# Mutating a minibinder against a DUF86 domain-containing protein

Target, a DUF86 domain-containing protein: MKRNYLLYLDDILKSIQKIETFTAGYDFERFKTDDKTVSACVRELEVIGEATKQIPDEIASKYLQIPWSLMAKMRDKLIHWYFEIDEEIVWKVITEQFPTLKMQIEVMKKELIEDKS

Starting binder: SSAETAVPGKPFLELLYRTLVRKKGPSKEDIEELIEIAEEFLEEYEDELSEEDREMVEEIIEDLEKML

Here is the predicted structure of the unmutated complex.
Amino acid sequence: MKRNYLLYLDDILKSIQKIETFTAGYDFERFKTDDKTVSACVRELEVIGEATKQIPDEIASKYLQIPWSLMAKMRDKLIHWYFEIDEEIVWKVITEQFPTLKMQIEVMKKELIEDKS
Amino acid sequence: SSAETAVPGKPFLELLYRTLVRKKGPSKEDIEELIEIAEEFLEEYEDELSEEDREMVEEIIEDLEKML
């Protein structure tokens, strides 16, 4: 599929938006005690990591400000390592990384579409 | 241009680190792999990392090495 990477960028954006919906109006204390929401957010982090692995290196290399390698490794390690989730760090990823990441991917998608014409 | 808020991947690296250290009995291979990931992060983002962020990642590596 020549342009299927745009669908994977959309998948990343959709998962970020789902997390924003899940945590709308939350503070950390509410997030920490809401096991269902924490689990749903972790699931979406795995989806983001999986979609990231599908982005061709030739495309990803044009947007090095996006931490592609760490995002992809996140999925593999979250599945592979037997662990309890650190709610504080998940919250930190959602609140500190995702606003910038969302904007960067939206810009990337817009630029890739415009370069076509 | 909020360049300082765009430190790439720092929270993701922190997530990986915290996830590993909360695991009961992480293997030597898991610890060594995360050290490699953190070292690659330092190299990849050498020019973008603040001194504070670099020190944080170096502390993560040091802590992981002590776990070996």

Every structure and binding change described here is a computational prediction rather than an experimental observation.

## Design 1

Relative to the starting binder, P11D+F12I makes the predicted interaction stronger. On the binder's first helix, D11 keeps the proline's contacts with target V93 and Q97 and adds a salt bridge to K92, despite sitting near the acidic E96. I12 trades the phenylalanine's broad hydrophobic footprint for a smaller one on target L70 and M74. The salt bridge may help, but the two effects cannot be separated. Both mutations carry forward into the current lead.

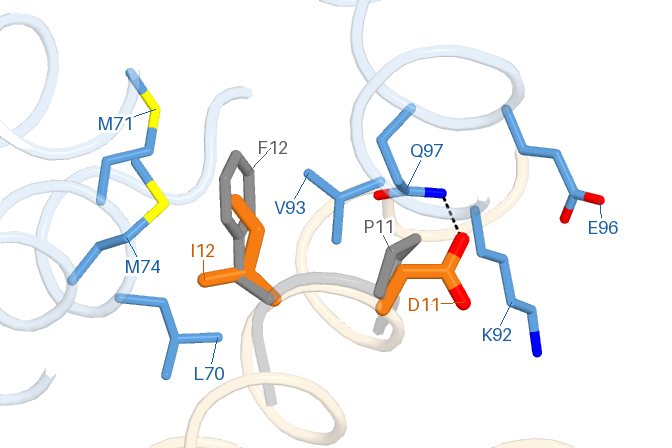
F12I and P11D near target L70, M74, K92 and E96, with old side chains gray, new ones orange and target residues blue. The close-ups each come from a single predicted structure, whose polar contacts are dashed; only those that persist from model to model count as bonds in the text.

## Design 2

In the model, P8M+D30E appears to boost binding greatly. P8 lay against target P67 and made a backbone hydrogen bond to Q97; the longer, flexible methionine gives up that bond but packs against P67, Q97, T100 and L101. On the second helix, E30 contacts and hydrogen-bonds to target W81 just as D30 did, so I suspect position 8 contributes more. Both are kept.

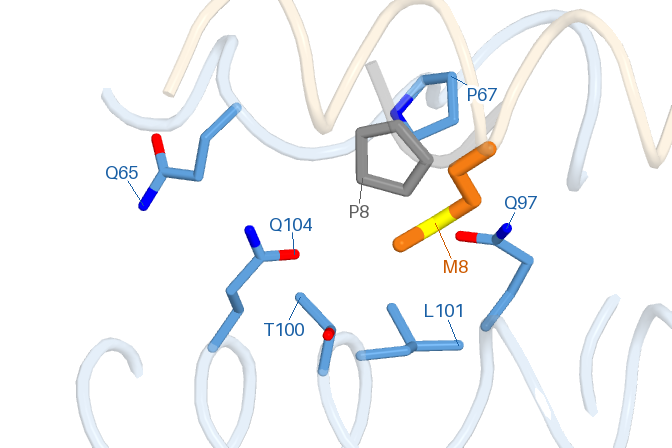
P8M with target P67, Q97, T100 and L101.

## Design 3

It seems that S2N+T5A+L16I, placed in the current lead, is favorable to predicted binding. I16 retains the leucine's contacts with target K73 and K77 and adds M74 and W81, suggesting that its branched shape suits this surface. A5 stays against target Q65, I66 and P67, with a backbone-to-backbone hydrogen bond to Q65 replacing the threonine's. N2 only grazes the target, while binder E4 gains a hydrogen bond to Q104. All three mutations join the lead.

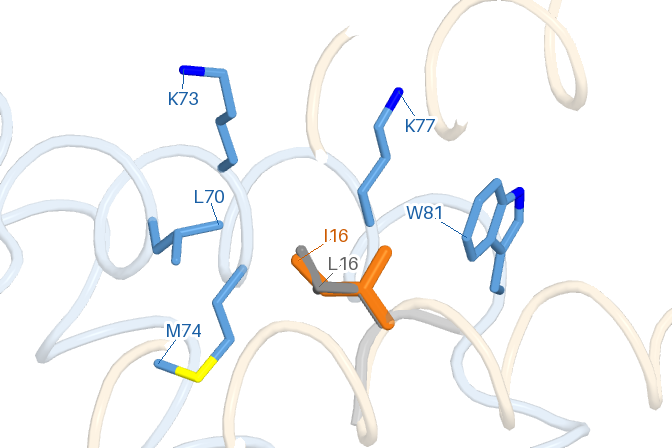
L16I with target K73, M74, K77 and W81.

## Design 4

For G9N+R22Q, predicted affinity falls sharply relative to the current lead. R22 forms a salt bridge with target D86 and a hydrogen bond to the I85 backbone; the shorter, neutral glutamine does neither. N9 settles against target L70, but the binder's hydrogen bonds from E4 and A5 disappear. Either mutation could be responsible, and neither is kept.

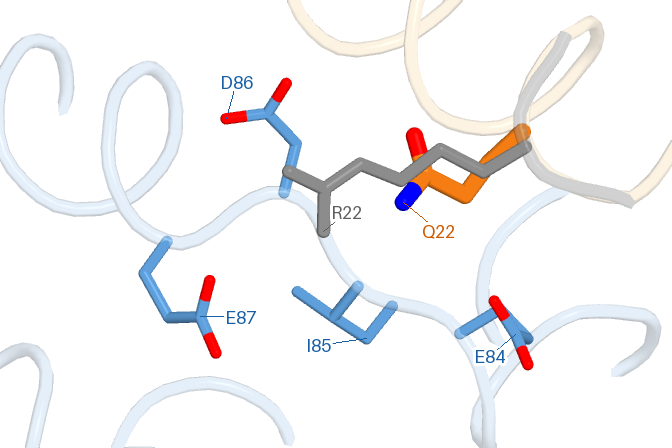
R22Q with target E84, I85, D86 and E87.

## Design 5

Next to the current lead, D11N+R18F+R22D is predicted to bind far worse. N11 reduces the salt bridge with target K92 to a hydrogen bond. F18 still rests on target D86 and I89 but cannot make the arginine's salt bridges to D86 and E88, and D22 puts a negative charge beside D86. The loss of charge complementarity is the likely cost, and the lead stands.

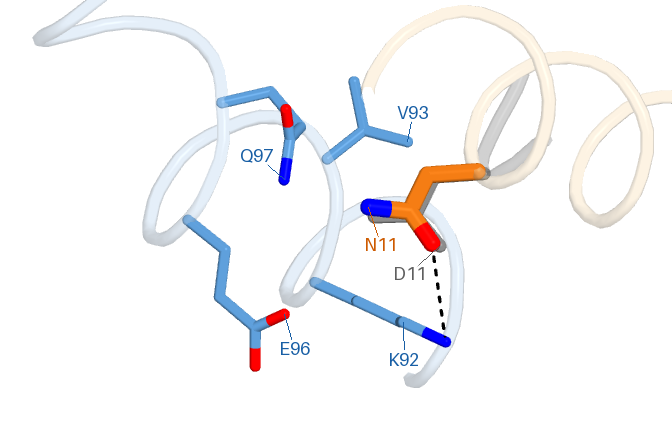
D11N with target K92, V93, E96 and Q97.

## Design 6

If I had to sum up the prediction for S1L+I12W+L20Y, it would be "much worse". No reliable complex emerges, so the new contacts are unknown. In the lead, S1 skims target Q65, I12 sits against L70, M71 and M74, and L20 touches W81. The larger aromatics may not fit, but that is conjecture. The lead is unchanged.

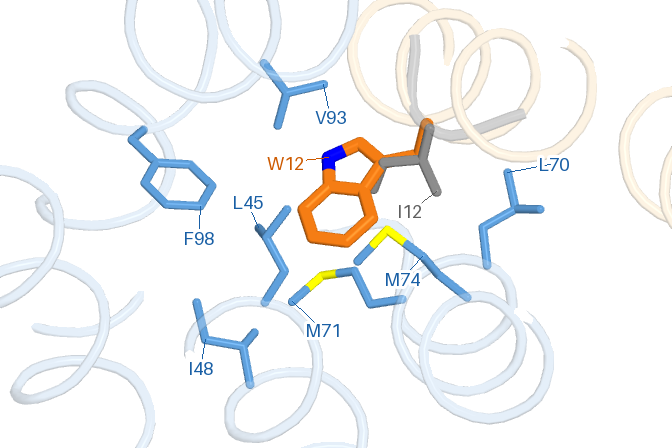
I12W with target residues including L70, M71, M74 and F98.

## Design 7

Relative to the current lead, L15Y+T19Y+K23I makes the predicted interaction much weaker. Again the binder cannot be placed with confidence. L15 normally contacts target M74 and I89, while T19 and K23 lie against W81. Tyrosines a helical turn apart might crowd this face, though no single mutation can be blamed. All are dropped.

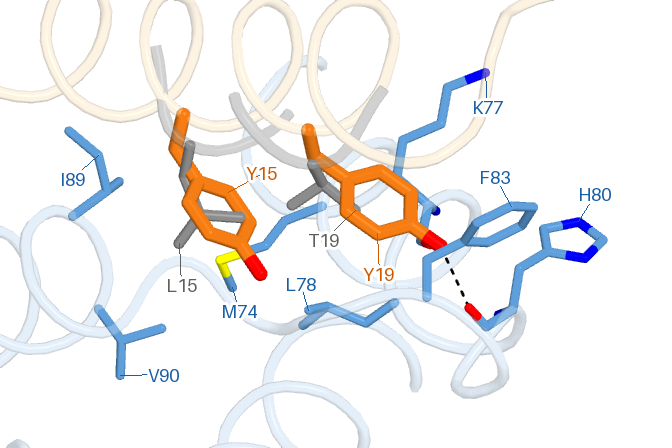
L15Y and T19Y with target residues including M74, K77, L78 and I89.

## Design 8

By the calculation, I12S+T19I appears to compromise binding severely. The binding mode becomes too uncertain to interpret. A small, polar serine would poorly replace I12 against target L70, M71 and M74, and what isoleucine does at position 19, beside W81, is unresolved. Neither is kept.

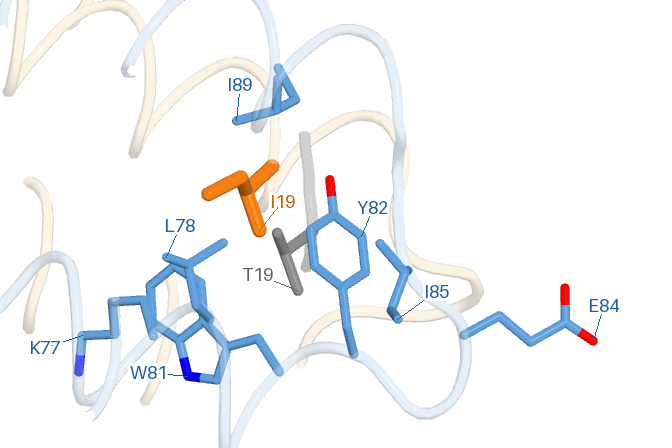
T19I with target residues including K77, L78, W81 and I85.

## Design 9

It seems that N2Y+E33L+F41M is unfavorable to the current lead's predicted binding. Y2 gains packing on target L64, and M41 touches L70 as the phenylalanine did. L33, however, only brushes target K77, where the glutamate made a salt bridge. That loss plausibly outweighs the added packing, and the lead stays.

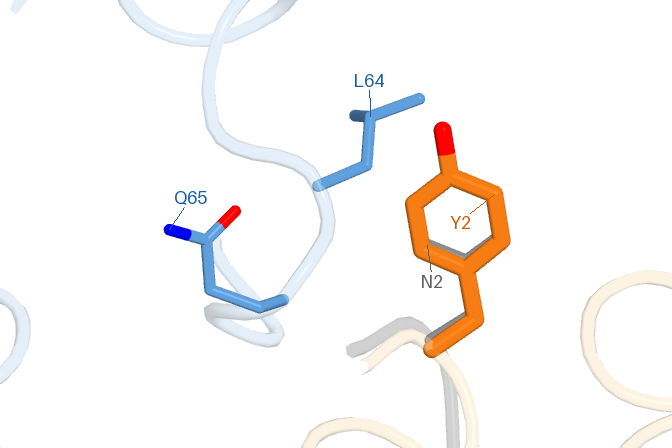
N2Y with target L64 and Q65.

## Design 10

For L15T+I16L, predicted affinity drops far below that of the current lead. No dependable pose is found. Leucine at 16 was compatible with a defined complex in earlier designs, so I suspect T15, which is shorter and more polar than the leucine that met target M74 and I89. Both are discarded.

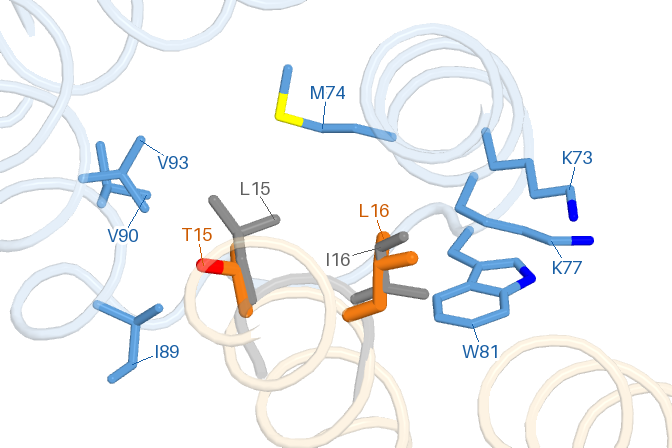
I16L and L15T with target residues including M74, K77, W81 and I89.

## Design 11

Next to the current lead, V7A+I16K is expected to bind much worse. Position 7 hardly touches target Q97 either way. K16 finds a salt bridge to target D76 and a hydrogen bond to the K73 backbone, but abandons M74, K77 and W81; binder L20 and E30 also lose W81. The new polar contacts apparently cannot replace that packing, and the lead holds.

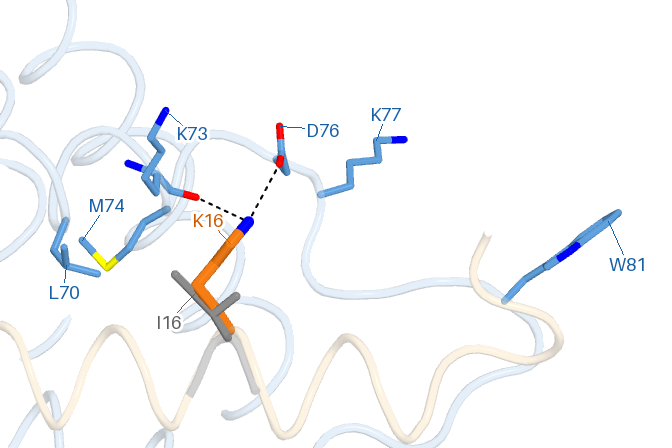
I16K with target K73, M74, D76, K77 and W81.

## Design 12

My short summary of R18L+E30K would be "far worse", as modelled. L18 preserves packing on target D86 and I89 but forfeits the salt bridges to D86 and E88. K30 still touches target W81, without the hydrogen bond. Together with design 5, this suggests that position 18 needs its charge, though it never changes alone. Neither mutation is retained.

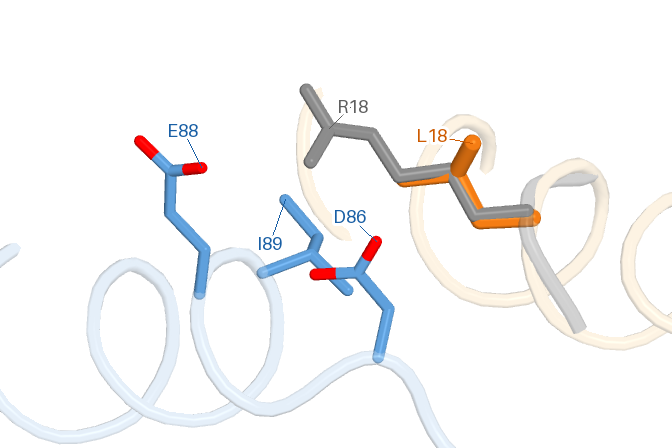
R18L with target D86, E88 and I89.

## Design 13

Relative to the current lead, S1R+F41E makes the predicted interaction weaker. R1, like the serine, only skims target Q65. F41 packed against target L70, whereas the glutamate scarcely reaches it. A carboxylate is a poor partner for leucine, which probably explains the decline. The lead is unchanged.

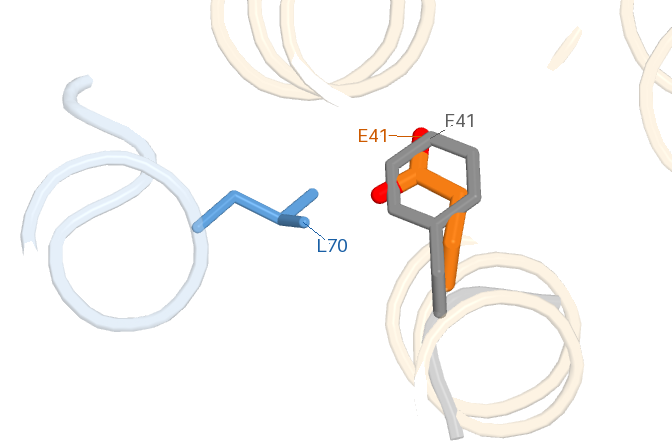
F41E with target L70.

## Design 14

In the model, L15I+I16V appears to weaken binding substantially. I15 keeps target I89 but exchanges M74 for V93. The shorter V16 holds M74 and K77 while losing K73 and W81, and hydrogen bonds from binder A5 and E30 go too. Even conservative substitutions seem able to unsettle this helix's fit, and both are dropped.

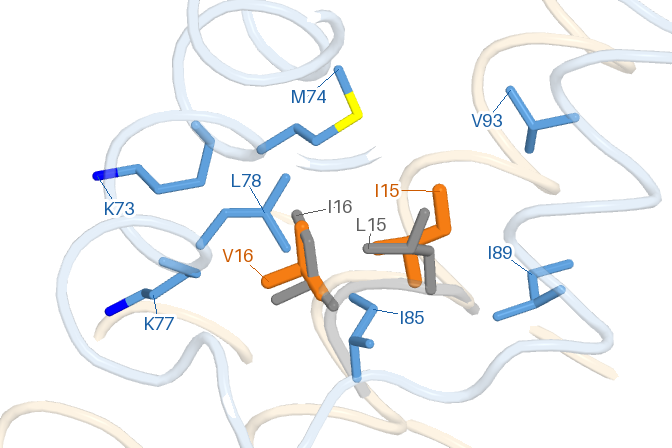
I16V and L15I with target residues including K73, M74, K77, I89 and V93.

## Design 15

It seems that A5Q+M8F+E30D, placed in the current lead, is strongly unfavorable to predicted binding. Q5 still touches target Q65 but loses the backbone hydrogen bond and the packing on I66 and P67. F8 meets the same residues as methionine, and D30 swaps its hydrogen bond to target W81 for a salt bridge with K77. Extra bulk at 5 or 8 may displace the start of the helix, since binder E4 also loses its bond to Q104. None is kept.

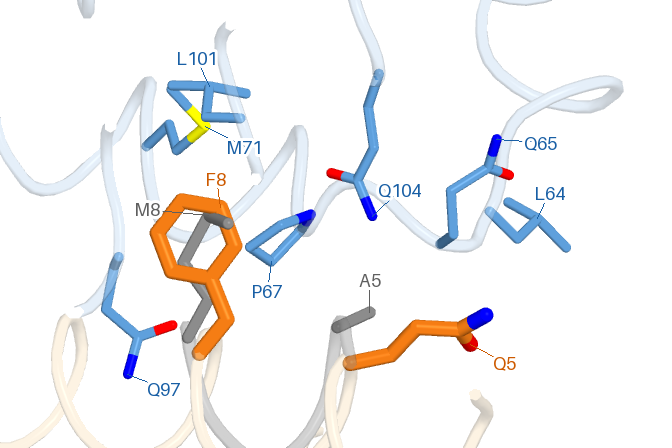
M8F and A5Q with target residues including Q65, P67, Q97 and L101.

## Design 16

For M8I+E33F, predicted affinity falls relative to the current lead. I8 retains target P67, Q97 and L101 and adds T100, so its contacts do not explain the decline. F33 packs on target K77 but cannot form the salt bridge, echoing the loss in design 9. The lead stands.

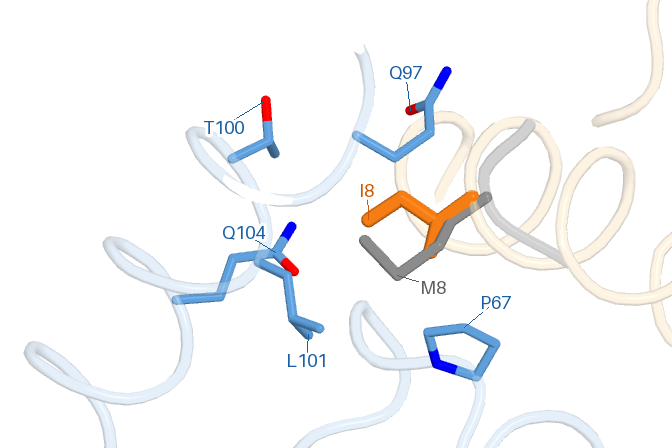
M8I with target P67, Q97, T100 and L101.

## Design 17

Next to the current lead, A5P+I16V is predicted to bind far worse. P5 loses the backbone hydrogen bond to target Q65, as one might expect of a residue with no amide hydrogen, along with packing on I66 and P67. V16 now touches only K77. Both sites lose contact, so the blame cannot be divided, and neither mutation is kept.

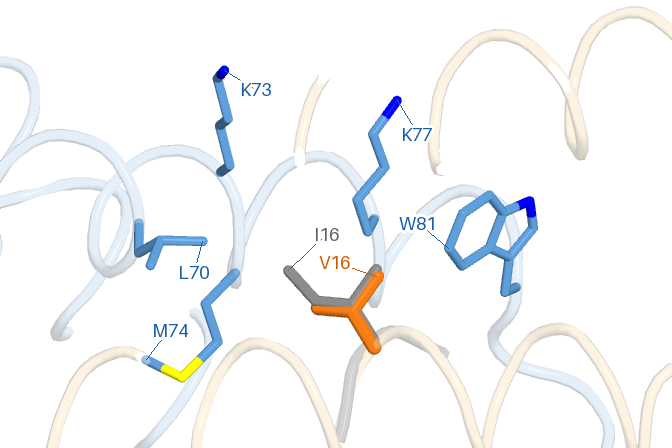
I16V with target K73, M74, K77 and W81.

## Design 18

If I had to sum up the prediction for A3V+T19M in a word, it would be "better". Position 3 makes no steady contact before or after. T19 touched only target W81, whereas methionine extends across K77, L78, W81, E84 and I85, making it the likelier contributor. Binder M8 also gains M71 and F98, although I16 loses W81 and E30 loses its hydrogen bond. Both mutations are kept.

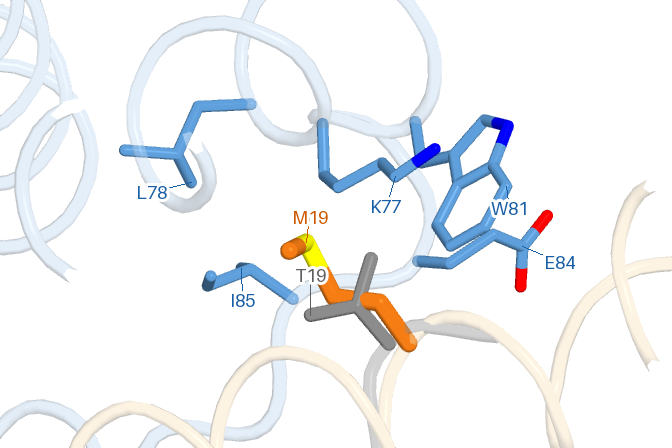
T19M with target K77, L78, W81, E84 and I85.

## What the target wants

Design 18 is the best overall, with a confidently modelled interface and far better predicted binding than the start. It carries S2N+A3V+T5A+P8M+P11D+F12I+L16I+T19M+D30E.

Final binder: SNVEAAVMGKDILELIYRMLVRKKGPSKEEIEELIEIAEEFLEEYEDELSEEDREMVEEIIEDLEKML

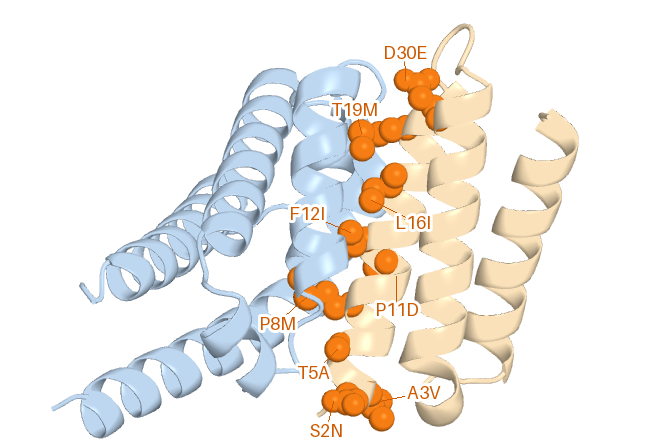
The whole final complex, with the target pale blue, the binder pale orange and side chains that differ from the start as orange spheres.

Because mutations always come in groups, preferences at single positions are inferences. The predictions favor an aliphatic stripe along the binder's first helix: flexible methionines at 8 and 19, reaching toward target F98 and L101 at one end and L78, W81 and I85 at the other, with I12, L15 and I16 covering the surface around M74 and I89 between them. A small alanine at 5 suits the close approach to the target's Q65 backbone.

Around that stripe they favor complementary charges: binder D11 for target K92, R18 and R22 for the acidic patch at D86 and E88, and E33 for K77. On the second helix, they also favor a hydrophobic residue at 41 against target L70.

The predictions argue against removing or reversing those charges, introducing polar residues or tryptophan and tyrosine into the stripe, shortening I16, or replacing A5 with glutamine or proline.